Interviewer: The target is a nitroreductase domain-containing protein from Bacillota: MDYKKMTETRQSCRAFDPVRTPDRAVLTQVLEAARLAPSACNSQPYHFYVAVDGTARAVGAATQSLGMNKFAGDCPAFIVVAEQPYNRSDAVGAKLKDQDYRAADIGLAVSQLVYRAHELGLSTCILGWFDEKTLQALLNTNARVRLIIAIGYARADDALRTKKRKSLEELVTWL

The starting design is a 65-residue minibinder: SELTEEDLEERKKGKKAMREVLREYYGDELSDEEIEEIIESAYEDEDGFPQTPPEVDKEIERRAQ

In silico complex, binder last:
């Protein structure tokens, strides 16, 4: 599949096949793409927790409070993205520019992750609503949880939806 | 994964709590329309995901009880 086709056909999955768990080999290929993303000062300020089976059910439940993300109950695997400290070079850069780049670094890595997953025939949904304290206890970490990626295979009834995006005219100024 | 009647009721309570908390925390900065857009994005927008601060999320959960 060429890259243009991937950008047009990748979508946030809303209907996962609950019995078809991605195996470790395919998840490794997805995570390898995330690992190769660039980051500020090459700090790589993230850690990925891969949840399958019983752990996946616990992660999925933590995303569903107040009726959000109910589709996640059918998702057989999750990748929890935790933020890590800066390295020394990145800490200096953040001070000099008065910016914290870790959100951007995570965005770059997760973008690689979800597009590689799509290339391999997997489907994903990035989740921003979750009980962080429950997840930190489950993972035995005090790290901030930034994003959760639901990952699996889409059911046939997850049809391609029209993307709602601003026009290039609205997003771009040519200089 | 079809939404049950129980799911719909839970979502209704959650949206009400989210609206109340967002008005309380951000009512000086956000219009009612902007708050409704945030709620819709959190629950319905297939191309987005919510990014409210953790302390706001905890208050929304507490308020929905």
């Amino acid at each position: 599949m060429d890259y243009k086709k991937m950008t047009e056909t990748r979508q946030s999955c809303r209907a996962f096949d609950p019995v078809r768990t991605p195996d470790r080999a395919v998840l490794t290929q997805v995570l390898e793409a995330a690992r190769l993303a660039p980051s500020a000062c090459n700090s790589q300020p993230y850690h990925f927790y891969v949840a399958v089976d019983g752990t996946a059910r616990a992660v999925g439940a933590a995303t569903q409070s107040l009726g959000m993300n109910k589709f996640a109950g059918d998702c057989p695997a999750f990748i929890v993205v935790a933020e890590q400290p800066y390295n020394r070079s990145d800490a200096v850069g953040a001070k000099l520019k008065d910016q914290d780049y870790r959100a951007a670094d995570i965005g770059l890595a997760v973008s690689q992750l979800v597009y590689r997953a799509h290339e391999l025939g997997l489907s994903t949904c990035i989740l921003g609503w979750f009980d962080e304290k429950t997840l930190q206890a489950l993972l035995n970490t005090n790290a901030r949880v930034r994003l959760i990626i639901a990952i699996g295979y889409a059911r046939a009834d997850d049809a391609l939806r029209t993307k709602k995006r601003k026009s290039l005219e609205e997003l771009v100024t040519w200089l | 994964s079809e939404l049950t009647e129980e799911d719909l009721e839970e979502r209704k309570k959650g949206k009400k709590a989210m609206r109340e908390v967002l008005r309380e925390y951000y009512g000086d900065e956000l219009s009612d329309e902007e708050i409704e857009e945030i709620i819709e994005s959190a629950y319905e927008d297939e191309d987005g995901f919510p990014q409210t601060p953790p302390e706001v999320d905890k208050e929304i959960e507490r308020r929905a009880q």

Where do they meet?

Designer: The binder's first helix lies against target L66, G67, M68 and K70. The loop after its second helix runs past target R14, I126, L147 and a basic stretch from R161 to R165, while its third helix covers target W129. All structures and changes in binding described here are predictions, not measurements.

Interviewer: In the binder's loop, E46 rests against target R14 and R161 and forms a salt bridge with R161. What does E46Q do?

Designer: It is expected to make little difference. Glutamine keeps the packing and hydrogen-bonds to R161, which may stand in for the charge pair.

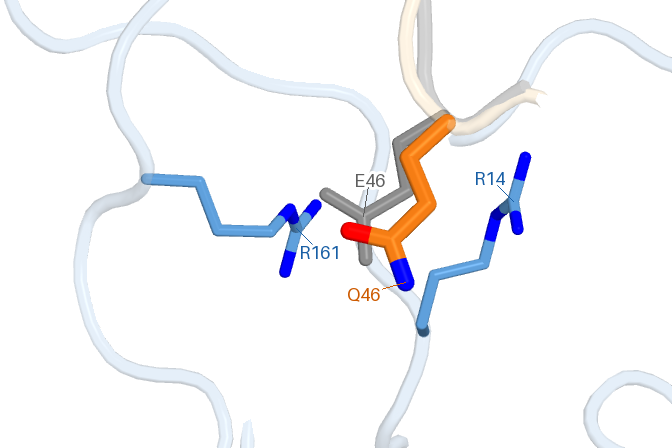
E46Q near target R14 and R161, with the old side chain gray, the new one orange and target residues blue. Here and below, any dashes link polar atoms that lie close in one sampled model; only those that persist from model to model count as bonds in the text.

Interviewer: Next door, binder D45 hydrogen-bonds through its backbone to target R14. And D45V?

Designer: Predicted binding stays about level. Valine keeps that bond, which needs no particular side chain, and nearby contacts shuffle.

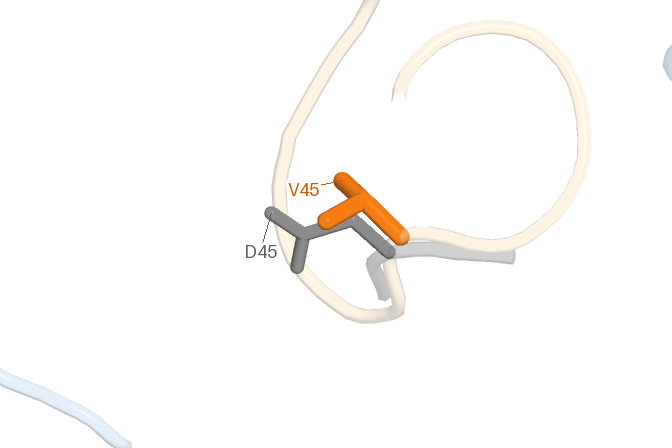
D45V, with no target residue close enough to be drawn.

Interviewer: Binder R11, in the first helix, bonds to the backbone of target G67. Y43, in the second, bonds to that of target L66 and leans on M68. What about R11S with Y43M?

Designer: The pair is expected to hurt badly, and no reliable pose emerges. Losing those backbone bonds is a plausible cause, but the blame cannot be divided.

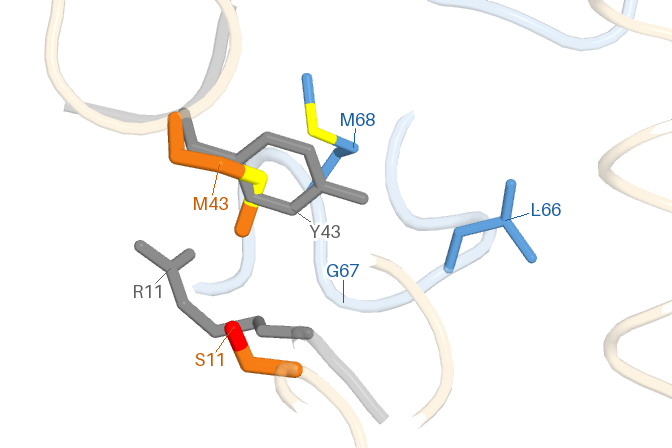
R11S and Y43M beside target L66, G67 and M68.

Interviewer: Binder E10, also in the first helix, bonds to the backbone of target L66 and G67 and pairs with K70. How does E10D fare?

Designer: No real change is expected. The shorter aspartate only rests on L66, so those polar contacts seem dispensable.

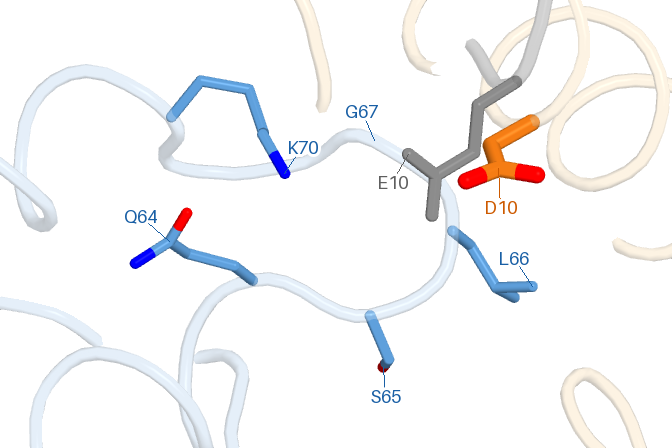
E10D with target Q64, S65, L66, G67 and K70.

Interviewer: At the binder's tip, S1 grazes target D74 and R155. In the third helix, E61 bonds to target S65 and lies on W129, near the like-charged D131. What of S1F with E61F?

Designer: Together they are expected to be neutral. F1 meets target K70 and F71, and F61 spreads over S65, W129, F130 and D131, while binder M18 leaves target M68. The added contact brings no evident gain.

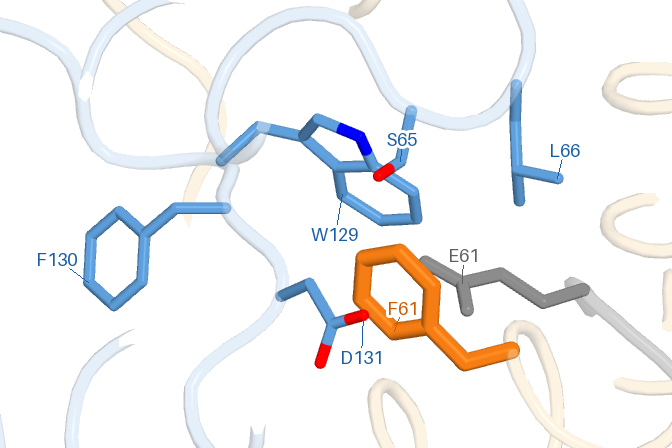
E61F with target S65, L66, W129, F130 and D131.

Interviewer: Back at binder E46, beside target R14 and R161, what does E46S do?

Designer: Again, little is expected to change. Serine only brushes target S12 and R14, suggesting that even the packing is optional.

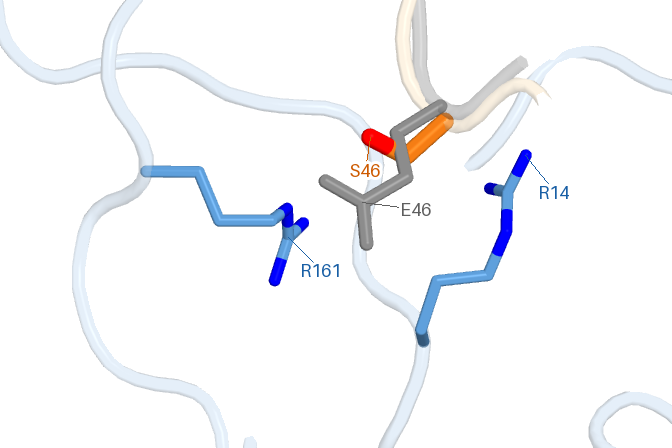
E46S near target R14 and R161.

Interviewer: And E46R, which reverses the charge facing target R161?

Designer: That is expected neither to help nor to hurt. Arginine lies against R14 and R161 despite the like charge. The original salt bridge apparently contributes little.

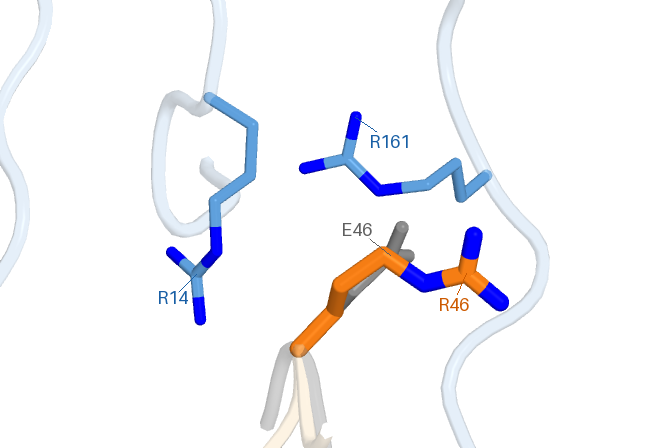
E46R near target R14 and R161.

Interviewer: Binder R11 both touches and hydrogen-bonds to target G67. What happens with R11L?

Designer: It is expected to hurt, and the pose becomes uncertain. Leucine cannot donate a side-chain hydrogen bond, which this exposed backbone may need.

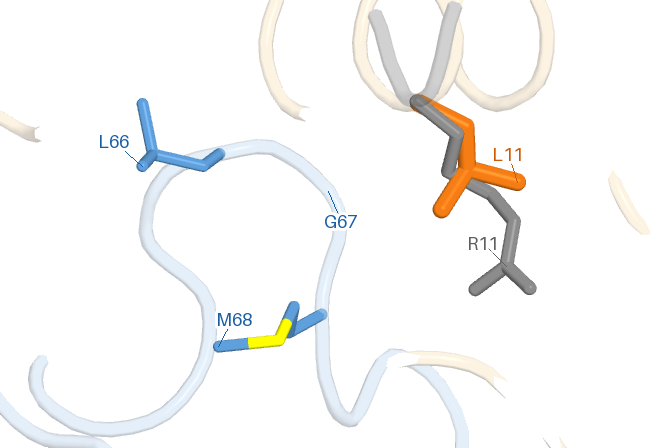
R11L beside target L66, G67 and M68.

Interviewer: Another variant pairs R11Q, facing target G67, with D47S. In the loop, binder D47 bonds to the backbone of target K164 and forms a salt bridge with R165. The result?

Designer: This combination is expected to hurt. Q11 preserves the G67 contacts, whereas S47 finds no lasting partner. Binder E46 also slips off target R161, and E61 loses its bond to target S65. That casts suspicion on D47S without isolating it.

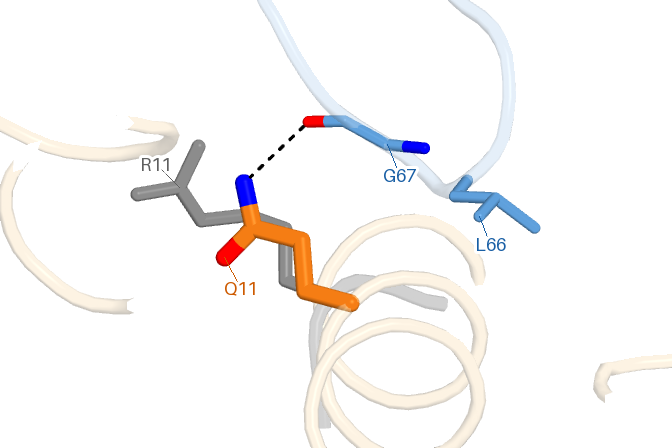
R11Q beside target L66 and G67.

Interviewer: What about E61L alone, replacing the binder glutamate by target S65, W129 and D131?

Designer: It is expected to leave binding much as it is. Leucine sits against target L66, W129 and D131, perhaps making up for the lost hydrogen bond with nonpolar contact.

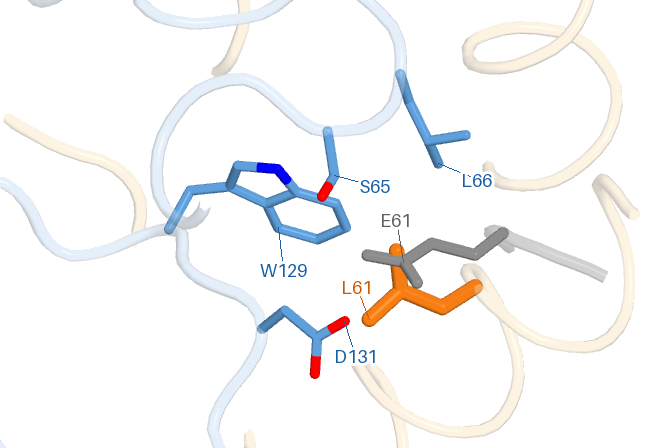
E61L with target S65, L66, W129 and D131.

Interviewer: Binder D45 has its backbone bond to target R14, and I60, in the third helix, sits on target W129. How do D45Q and I60M do together?

Designer: They are expected to hurt, leaving no dependable pose. Position 45 tolerates valine, so I60M may be disturbing the fit against W129, but neither mutation is seen alone.

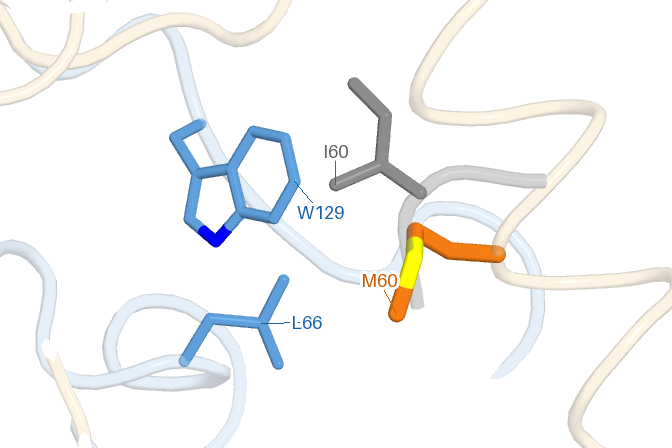
I60M near target L66 and W129, with the variant laid onto the earlier design's pose.

Interviewer: Staying with D45 and its bond to target R14, take D45P with G48Y. Binder G48, in the same loop, hardly reaches R14.

Designer: The pair is expected to help, and this variant becomes the current lead. P45 keeps the backbone bond, and Y48 settles onto the target's strand residues I126 and L147. The pose shifts: binder Y43 gains packing on target L66 and G67, and binder E46 trades target R161 for the K164 backbone. The ring probably covers hydrophobic surface, and proline may stiffen the loop, but their shares are unknown.

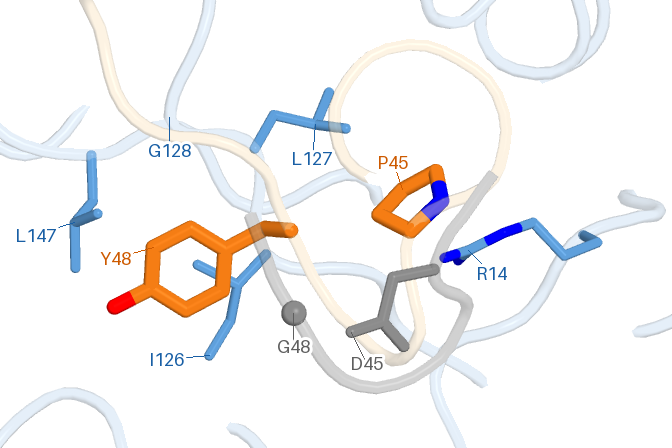
D45P and G48Y with target R14, I126, L127, G128 and L147.

Interviewer: In that lead's third helix, D57 lies against target W129. What does D57Q do?

Designer: It is expected to help, so it joins the current lead. Glutamine stays on W129 and adds a bond to the backbone of target F130, while binder E61 regains its bond to target S65. The longer side chain and its donor amide likely reach a partner that aspartate cannot use.

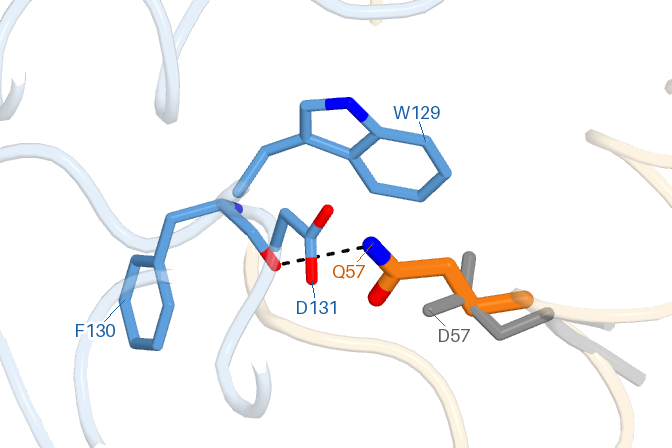
D57Q with target W129, F130 and D131.

Interviewer: Binder Y43 now lies across target L66, G67 and M68, bonded to the L66 backbone. And Y43M by itself?

Designer: That is expected to hurt. Methionine holds only M68. Binder A42 and F49 also come to touch M68 as M18 leaves it, but this apparently cannot replace the ring and its hydroxyl.

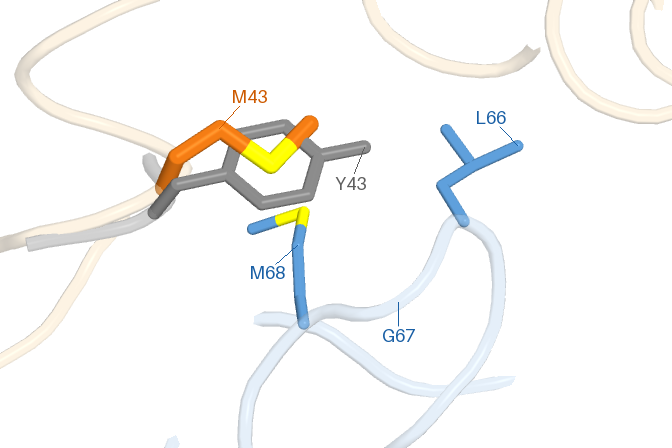
Y43M beside target L66, G67 and M68.

Interviewer: In the binder's loop, Q51 rests on target F130 and shares a backbone-to-backbone bond with G128. What about Q51G?

Designer: It is expected to help greatly and is carried into the current lead. Glycine itself only skims target G128 and W129. Binder F49 switches its backbone bond from W129 to G128, and binder A42 meets target M68. Glycine's small size and flexibility may let the loop seat better, though the contacts alone hardly explain so large a gain.

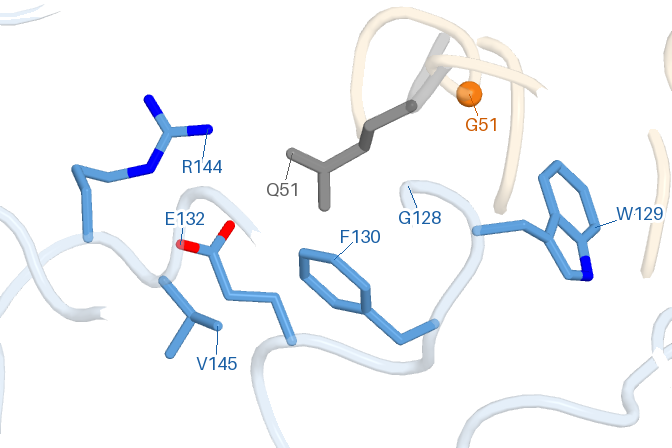
Q51G with target G128, W129, F130, E132, R144 and V145.

Interviewer: How does Y43K fare, where the binder's tyrosine spans target L66 to M68?

Designer: It is expected to hurt severely. Lysine makes no stable contact with the target. With the methionine result, this suggests that a flexible chain is a poor substitute for the ring, especially a charged one on this nonpolar patch.

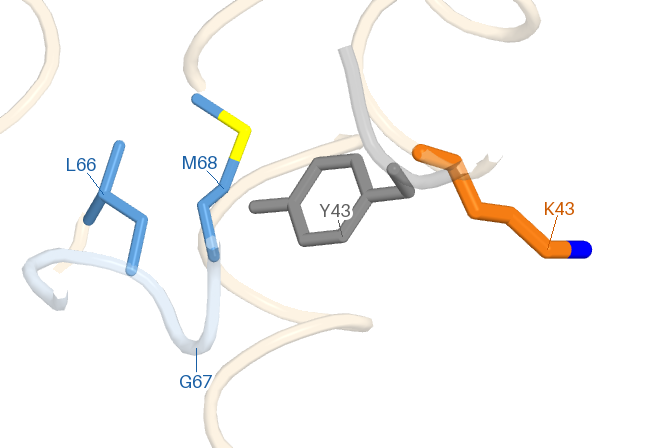
Y43K beside target L66, G67 and M68.

Interviewer: Its neighbour in the second helix, binder A42, touches target M68. And A42L?

Designer: The mutation is expected to hurt a great deal. Leucine still meets M68, but binder Y43, Y48 and F49 lose their packing on target L66, L127 and W129, respectively. Despite new contacts elsewhere, the extra bulk seems to unseat these rings.

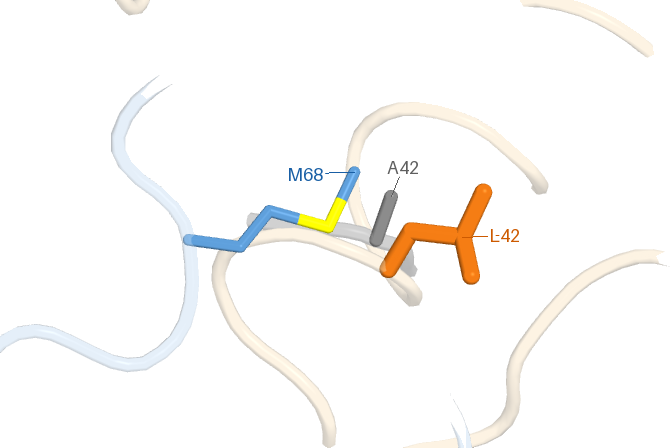
A42L beside target M68.

Interviewer: What about A42Y, replacing the same alanine against target M68?

Designer: This too is expected to hurt sharply. Tyrosine lands on target W129 instead, while binder F49 loses W129 and Y48 loses target L127. Both substitutions point to a space that fits only a small residue.

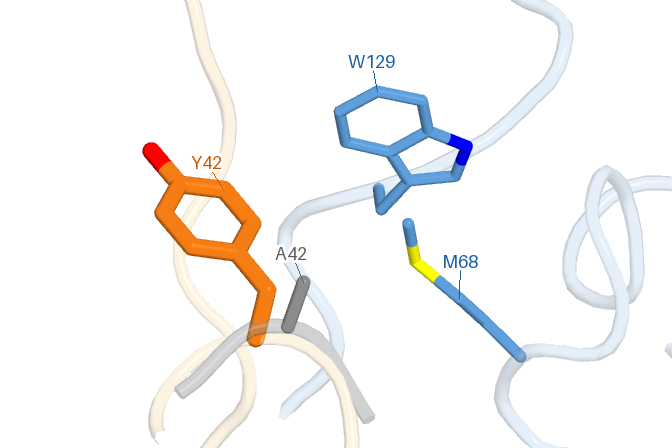
A42Y with target M68 and W129.

Interviewer: In the current lead, E61 bonds to target S65 and rests on L66. What does E61D do?

Designer: It is expected to hurt. Aspartate only grazes target L66 and W129. It probably falls short of S65 while lacking the nonpolar surface that leucine or phenylalanine offers in the starting design.

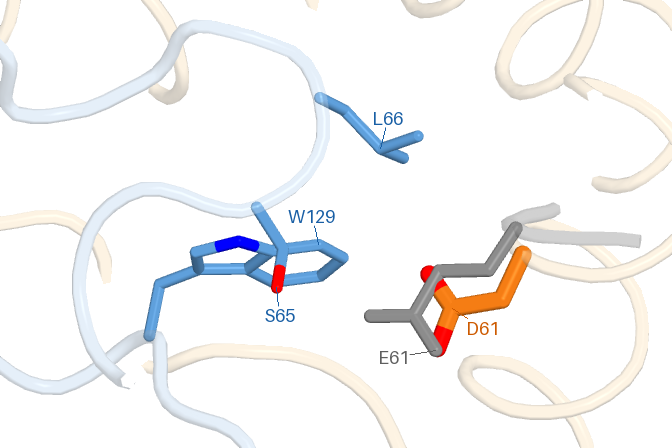
E61D with target S65, L66 and W129.

Interviewer: Which design comes out best overall?

Designer: The one carrying D45P, G48Y, Q51G and D57Q. It is predicted to bind far better than the start, with a confidently modelled interface: SELTEEDLEERKKGKKAMREVLREYYGDELSDEEIEEIIESAYEPEDYFPGTPPEVQKEIERRAQ

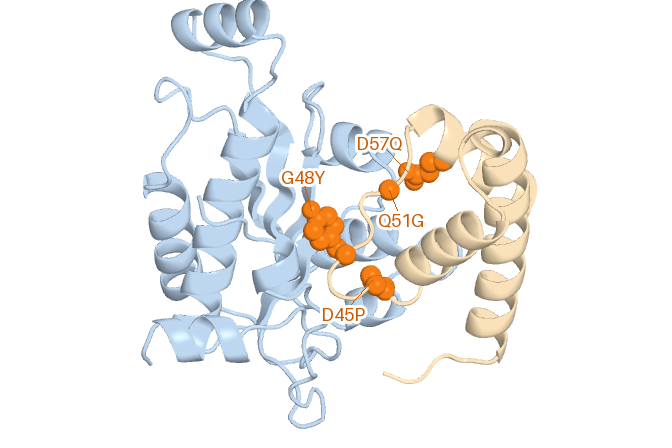
The final complex, with the target pale blue, the binder pale orange and side chains that differ from the start as orange spheres.

Interviewer: So what does this target want from a binder?

Designer: The predictions favor hydrogen bonds to its exposed backbone, supported by close nonpolar packing. Along target L66 to M68, that means tyrosine at binder position 43, alanine at 42 and a long donor such as arginine at 11. In the binder's loop, they favor glycine at 51, with F49 on target W129 and bonded to G128. Y48, introduced together with P45, covers target I126, L127 and L147. In the third helix, Q57 reaches the target F130 backbone, and position 61 needs reach or nonpolar bulk.

Binder D47 and I60 are sensible to keep, though the evidence comes only from paired mutations. Positions 10 and 46 look forgiving, at least in the starting pose. The predictions argue against bulk at 42, flexible replacements for Y43, leucine at 11 and aspartate at 61.